# Side-chain changes in a nanobody against an immunity protein

The target was an Immunity protein 30 domain-containing protein from Bacillota.

Target sequence: MIKKLEEKLLQGKYTDAEKICKKMSRKDLGNMIMNIAYETESISVYSFIQYMIYKTEQLEWMELAIDVMINPLCFLEGAYSIALFHSREVLRIEKNVENLERILFFYHIPEKLVSIEEAKEIAKEILKMDPTNKVVFELNL

Starting nanobody, numbered sequentially along the chain: QLQLVESGGGLVQAGGSMRLSCAASRNIEDATVGWHRQAPGKQRELVAKILLDKAAYADSVKGRFTISRDNTKNTVYLQMNSLKVEDTAVYYCAAGDFRTYMLYWGQGTQVTVSS

Computed backbone of the complex, before any changes:
């Protein structure tokens, strides 16, 4: 199953890949796509995830895009910018402490994709929900 | 807080091998750990990253460098083979886990490759 999905992704056969994905639990699907991204390091894995985001508009696919770009595909130019884009997408749909904390990752990486001004705004929102939040404290925000 | 201590750097001849260690002050089994390097006058760049048992590498080091972990010692390693002069840099380990969104850095260890 993983090799069949990998083959379809590398060939850009996303309709076929989608059919394989529908036969799987969400946990198994996420793990398998992450594994394929690690094995292949192919941009076609992200392209398939974006195809599924477009078709389904599901948060789980957006979160998978973040995971893929932060980890297996992190060496692609612009990977963290893509991950930040999807992190903002998720936050607009579901505002909670975890999704706010995810934005702060992009403040404290060397690339500083999120400014200190935005990080302080995010921290303020986090403290309204979780007044003793450890991430805000450790970042001195 | 998480403290990271790099060791194993030094002087090595081109074509040689070296193993770097990154010892963590607490369990990092679920953490993403990366090795970065900074050559003189250049920006710090990621060279290898490991999460659980999966690793990714920059093209410039693929086939020559191997990242691995020993969870019983809370330690991540970078095995560097077929070293080139252009691998000369200060090497830093960084650890963060997927859920905490925090990134912790070590102080660095110098690797110098002579021709």
């Amino acid at each position: 199953m993983i090799k069949k999905l990998e083959e379809k992704l590398l060939q850009g056969k996303y309709t076929d890949a989608e059919k394989i994905c529908k036969k799987m639990s969400r946990k198994d699907l996420g793990n398998m796509i992450m594994n394929i991204a690690y094995e292949t390091e192919s941009i076609s894995v992200y392209s398939f995830i974006q195809y599924m985001i477009y078709k389904t508009e599901q948060l789980e696919w957006m979160e998978l895009a973040i995971d893929v770009m932060i980890n297996p595909l992190c060496f692609l130019e612009g990977a963290y910018s893509i991950a930040l884009f999807h992190s903002r997408e998720v936050l607009r749909i579901e505002k909670n402490v975890e999704n706010l904390e995810r934005i702060l990752f992009f403040y404290h990486i060397p690339e500083k994709l999120v400014s200190i001004e935005e990080a302080k705004e995010i921290a303020k929102e986090i403290l309204k929900m979780d007044p003793t939040n450890k991430v805000v404290f450790e970042l001195n925000l | 807080q998480l403290q990271l201590v790099e060791s194993g750097g030094g002087l090595v001849q081109a074509g040689g091998s070296m193993r770097l260690s990154c010892a963590a002050s607490r369990n990092i089994e679920d953490a993403t750990v990366g090795w970065h390097r900074q050559a003189p006058g250049k920006q710090r760049e990621l060279v290898a990253k490991i999460l659980l048992d999966k690793a990714a590498y920059a093209d410039s080091v693929k086939g020559r460098f191997t990242i691995s972990r020993d969870n019983t010692k809370n330690t991540v390693y970078l095995q560097m083979n077929s070293l080139k002069v252009e691998d000369t840099a200060v090497y830093y380990c960084a650890a963060g886990d997927f859920r905490t969104y925090m990134l912790y850095w070590g102080q660095g260890t110098q690797v110098t490759v002579s021709s």

All structures and shifts in binding described here were predicted by a computational model, and none was measured.

## Design 1: G96->L

Replacing G96 in the binder's CDR3 loop with leucine made computed binding go up. Glycine had made no lasting contact with the target, whereas leucine rested against target F105, probably helping to bury that aromatic ring. Elsewhere, binder K49 gained contact with target C74, and binder Y101 lost contact with target E101. The change was carried forward.

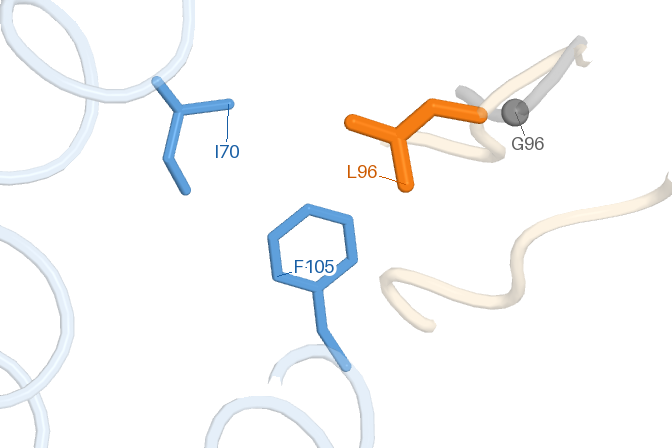
G96->L beside target I70 and F105, with the old side chain in gray, the new one in orange and target residues in blue. The close-ups each come from a single predicted structure, whose polar contacts are dashed; a bond that most other predictions lack is treated as absent in the text.

## Design 2: M102->I

With M102->I in CDR3, the design ranked lower than the best design so far. Methionine had lain against target E138 and L139, while isoleucine met V135 and E138 on the same helix. The shorter, branched side chain may have followed this surface less well than flexible methionine, which was kept.

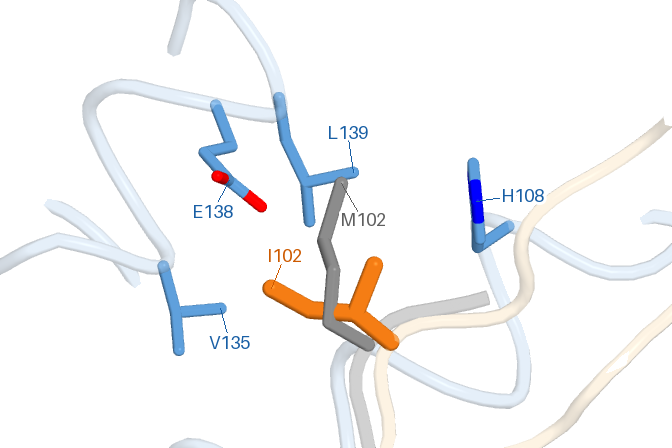
M102->I with target H108, V135, E138 and L139.

## Design 3: K54->I

Predicted affinity was lower after K54->I in CDR2. Lysine had leaned on target Y38 and formed a salt bridge with target E39. Isoleucine preserved only the Y38 contact, and a hydrogen bond from binder Y104 to target E138 also disappeared. Removing a positive charge beside an acidic residue was a plausible cause, and K54 stayed.

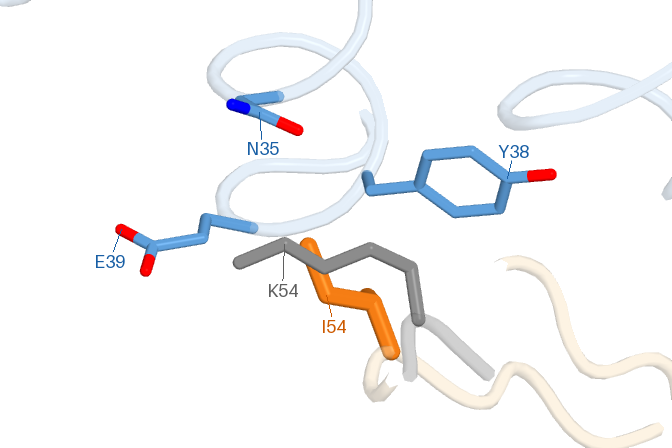
K54->I with target N35, Y38 and E39.

## Design 4: Y57->T

The CDR2 change Y57->T left computed binding about the same. Tyrosine had only grazed target F75, and the much smaller threonine did likewise. The binder's aromatic ring therefore seemed to contribute little to the interface. The change was not carried forward.

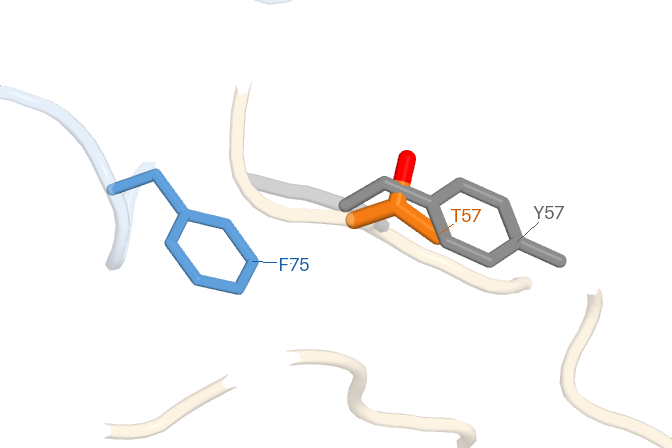
Y57->T near target F75.

## Design 5: A56->F

When A56 in CDR2 became phenylalanine, computed binding went down sharply. Alanine had fitted against F75 in a target loop, but the variant could not be placed reliably on the target, so its contacts were unknown. A likely explanation was that a space suited to a methyl group could not hold a whole ring. Alanine was retained.

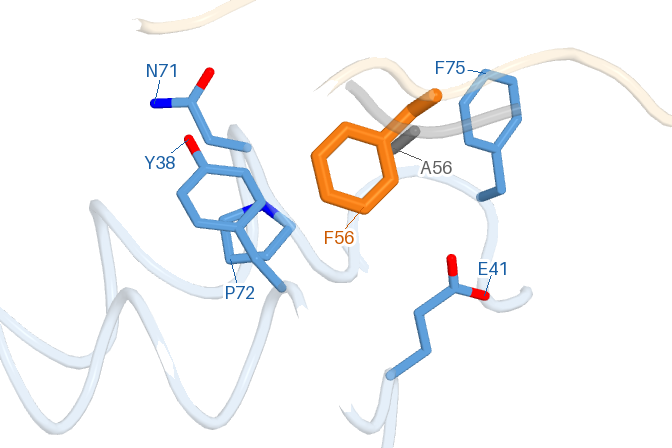
A56->F among target Y38, E41, N71, P72 and F75.

## Design 6: L103->R

The design carrying L103->R in CDR3 ranked far lower. Leucine had nestled against target H108 and I109, and its backbone had made a hydrogen bond to H108. With arginine, the model found no dependable arrangement of the complex. Burying a long, charged side chain on this largely nonpolar patch was probably costly, and may have displaced the backbone too. L103 stayed.

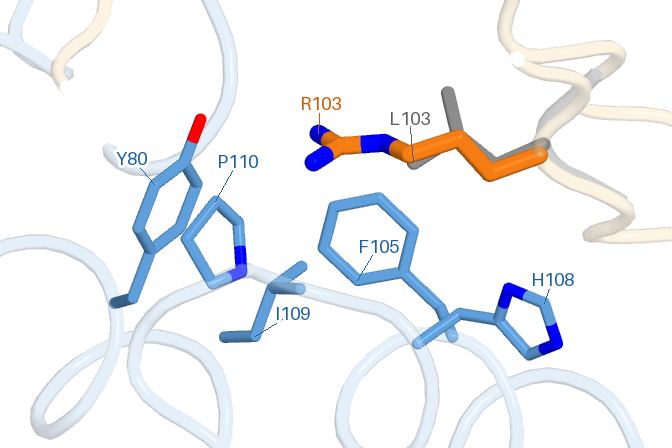
L103->R with target Y80, F105, H108, I109 and P110.

## Design 7: Y57->L

Predicted affinity was essentially unchanged by Y57->L. Like tyrosine, leucine made only glancing contact with target F75. A hydrophobic side chain generally helps when it becomes buried, and this position apparently offered little chance of that. The best design so far kept Y57.

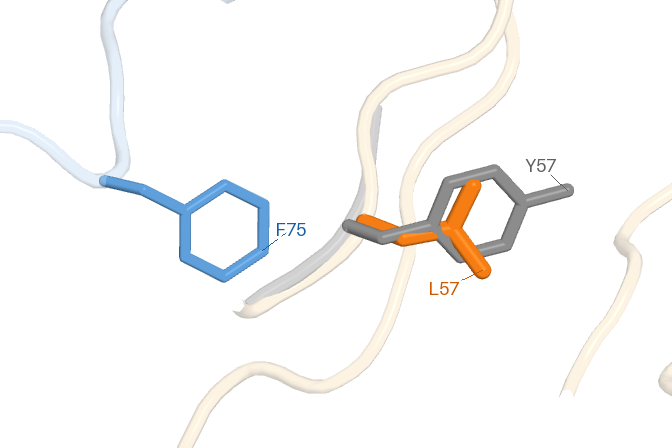
Y57->L near target F75.

## Design 8: Y101->W

Exchanging Y101 in CDR3 for tryptophan made predicted affinity far higher. In the best design so far, tyrosine had rested on target R102. Tryptophan kept that contact and also reached target I70 and F105, while binder L51 gained contact with target N71. The broader ring system probably covered more of the nonpolar surface formed by these helical residues. W101 was carried forward with L96.

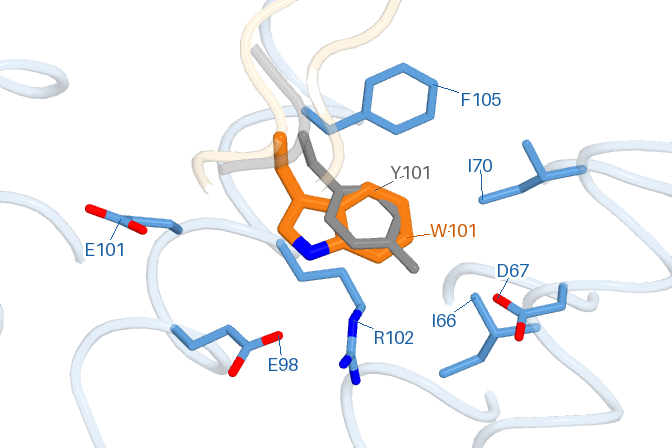
Y101->W with surrounding target residues, including I70, E101, R102 and F105.

## Design 9: W101->D

Computed binding went down steeply with W101->D. Tryptophan had spanned target I70, R102 and F105, whereas the aspartate variant gave no trustworthy structure of the complex. Although aspartate could in principle pair with target R102, a small, charged group was presumably a poor substitute for a broad ring beside I70 and F105. W101 was kept.

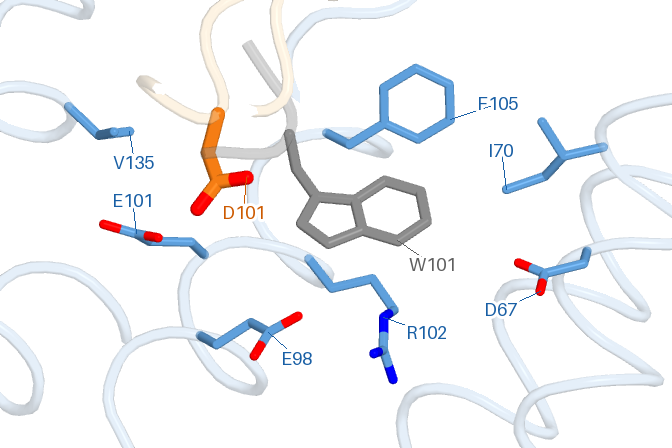
W101->D laid onto the earlier design's pose, with target residues including I70, R102 and F105.

## Design 10: M102->I

Made this time with W101 present, M102->I ranked about level with the best design so far. Methionine had touched target L139, while isoleucine touched V135 and E138, and binder R44 lost contact with target P110. The same change had ranked lower in design 2, so its effect may have depended on the neighbouring residue, though the contacts did not show how. M102 remained.

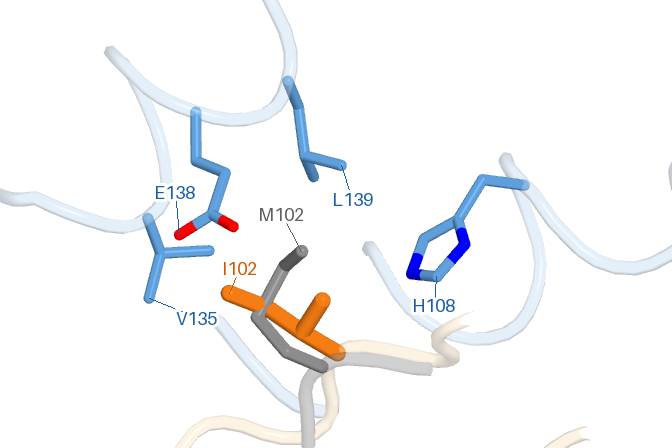
M102->I beside target H108, V135, E138 and L139.

## Design 11: A55->R

After A55->R in CDR2, predicted affinity was lower. Alanine and arginine each merely brushed target Y38, so their own contacts did not explain the result. Binder L51 did lose its contact with target N71, which could have reflected a small shift of the loop. The change was dropped.

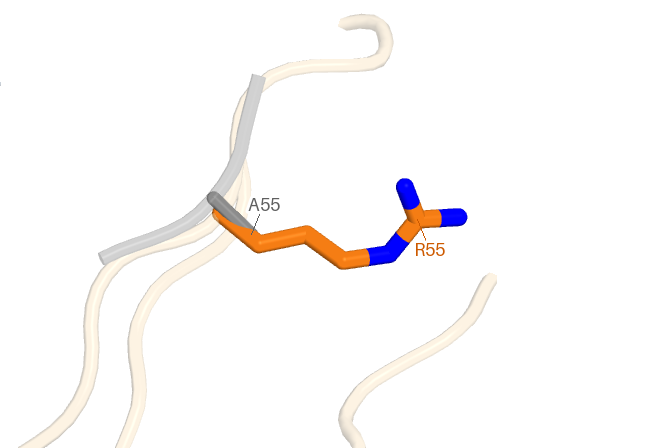
A55->R, with no target residue close enough to be drawn.

## Design 12: Y57->H

With histidine in place of binder Y57, computed binding held roughly steady. Both side chains scarcely reached target F75. Binder W101 gained contact with target E101, and binder L51 lost contact with target N71. Taken with threonine and leucine, this suggested that position 57 tolerated varied chemistry because it lay at the edge of the interface. Tyrosine stayed.

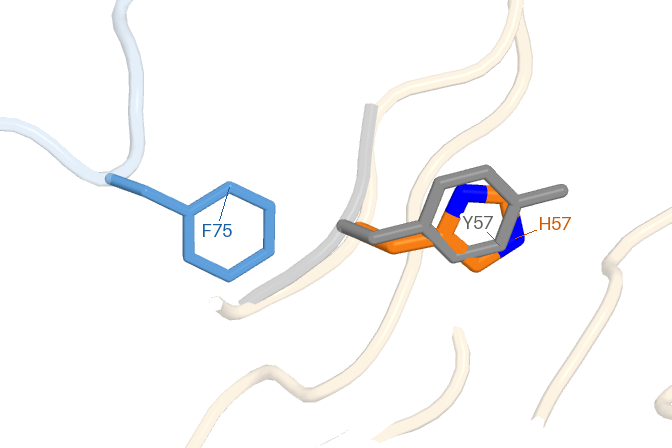
Y57->H near target F75.

## Design 13: K49->Y

The CDR2 change K49->Y ranked far lower. Lysine had donated hydrogen bonds to the backbone of target I70 and to target Y80, while lying against target C74. No reliable complex was predicted with tyrosine. Its rigid ring probably could not reproduce the way a slender lysine delivered its amino group to those partners. K49 was retained.

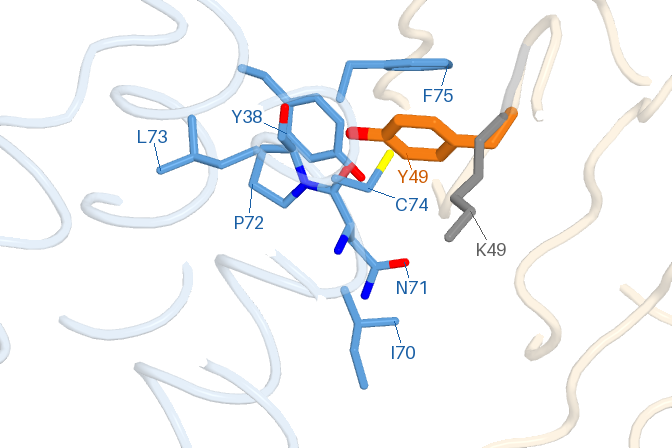
K49->Y laid onto the earlier design's pose, with target residues including I70, N71, C74 and F75.

## Design 14: W101->I

Predicted affinity was much lower with W101->I. The model could not settle on a placement for this variant, so nothing could be said about what replaced tryptophan's contacts with target I70, R102 and F105. Hydrophobicity alone seemed insufficient. Together, the results for tyrosine, tryptophan, aspartate and isoleucine pointed to a need for a large, flat aromatic surface. W101 stayed.

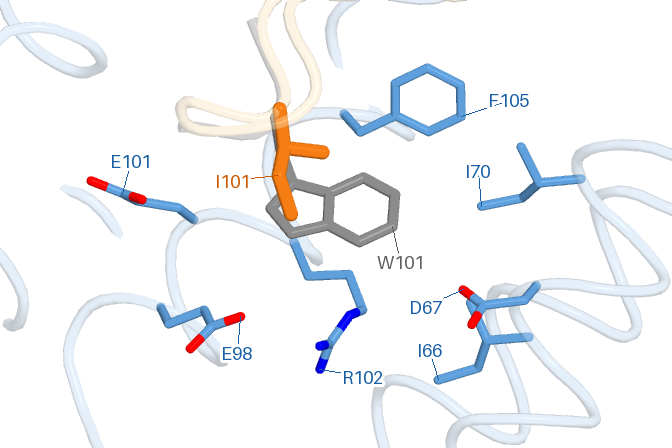
W101->I with target residues including I66, I70, R102 and F105.

## Design 15: T32->S

Computed binding went up when T32 in CDR1 became serine. Both residues formed a hydrogen bond with target N71, so the contacts alone did not account for the gain. Serine lacks threonine's methyl group, and may have positioned its hydroxyl with less crowding. S32 joined L96 and W101 in the best design so far.

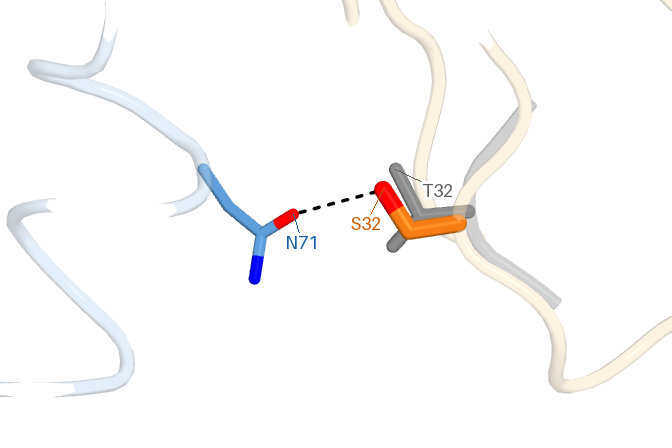
T32->S beside target N71.

## Design 16: K54->I

Repeated with S32 and W101 in place, K54->I ranked far lower. Lysine and isoleucine both lay against target Y38, and binder L51 gained a contact with that ring. Here K54 had no salt bridge to lose, so the contacts left the drop unexplained. A longer-range attraction to target E39, or a preference for a polar side chain, would fit both this result and design 3. Lysine was kept.

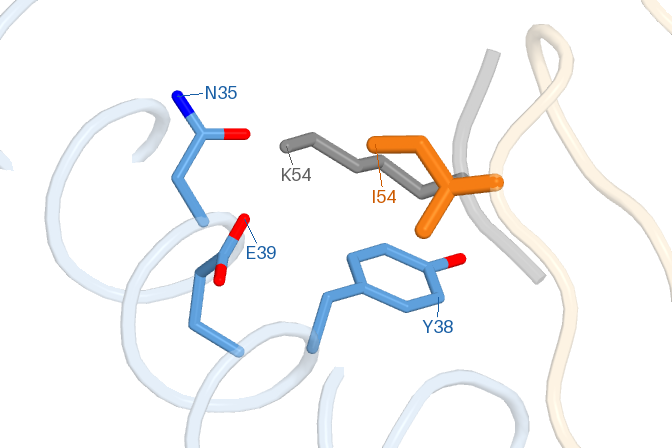
K54->I beside target N35, Y38 and E39.

## Design 17: A58->M

The CDR2 change A58->M made little difference to predicted affinity. Methionine sat against target F75, just as alanine had. Position 58 apparently had room for a longer, flexible side chain but drew no benefit from it, and the change was not adopted.

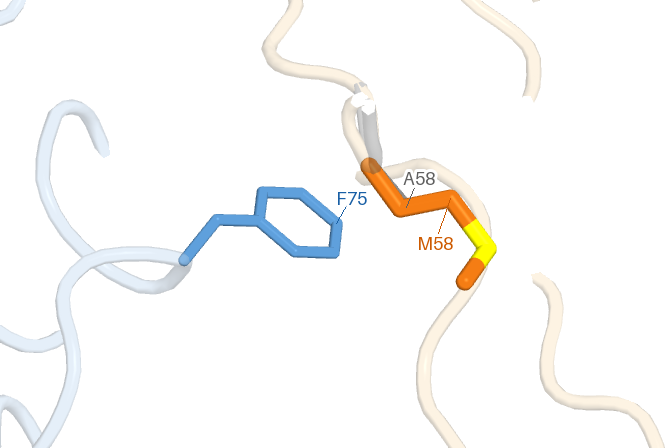
A58->M beside target F75.

## Design 18: L51->D

With L51->D in CDR2, computed binding went down. Leucine had rested on target N71, whereas aspartate lay against target Y38 and formed a hydrogen bond with it. A new hydrogen bond need not be a net gain: this one may not have repaid the lost N71 contact and the cost of drawing a charged group out of water. L51 was retained.

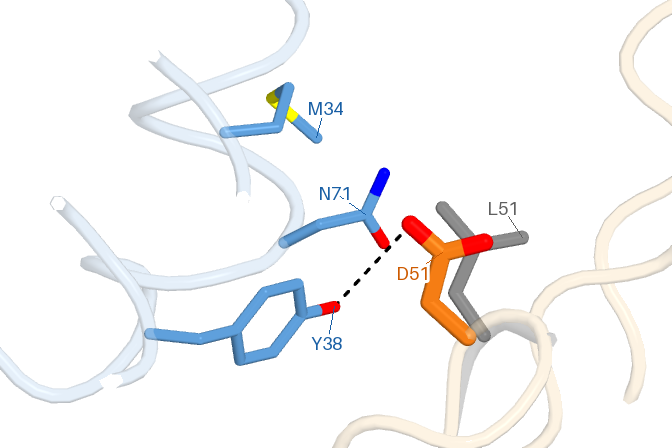
L51->D with target M34, Y38 and N71.

## The final design

Design 15, carrying T32->S/G96->L/Y101->W, was the best overall. It ranked far higher than the starting nanobody, and its interface was predicted with confidence.

Final sequence: QLQLVESGGGLVQAGGSMRLSCAASRNIEDASVGWHRQAPGKQRELVAKILLDKAAYADSVKGRFTISRDNTKNTVYLQMNSLKVEDTAVYYCAALDFRTWMLYWGQGTQVTVSS

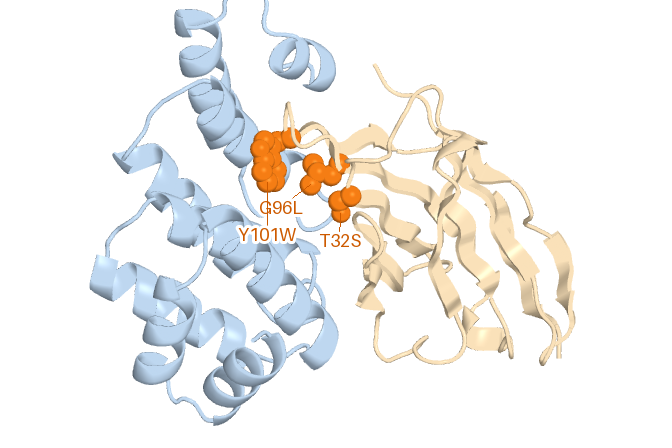
The whole final complex, with the target in pale blue, the binder in pale orange and the side chains from T32->S/G96->L/Y101->W as orange spheres.

## What this target wants from a binder

The predictions favored a CDR3 that covered the nonpolar surface around target F105. Tryptophan at binder position 101 gave the largest gain, spanning target I70, R102 and F105. Leucine at 96 added contact with F105, and leucine at 103 lay against target F105, H108 and I109 while its backbone bonded to H108. At binder position 102, methionine ranked as high as isoleucine or higher.

Around target Y38, N71 and the F75 loop, the predictions favored well-placed polar groups and a close fit. On the binder, this meant lysine at 49 for hydrogen bonds to target I70 and Y80, serine at 32 and leucine at 51 against target N71, lysine at 54 beside target Y38, and a small alanine at 56 against target F75. Binder positions 57 and 58 tolerated the substitutions tried. The binder's framework also took part, with L46 on target F75, R44 and W105 on target P110, and K62 paired with target E41, although no change tested these contacts.

The predictions argued most strongly against giving up the aromatic ring at binder position 101, placing a bulky ring at 49 or 56, putting arginine at 103, or exchanging K54 for isoleucine. Aspartate at 51 and arginine at 55 were also disfavored.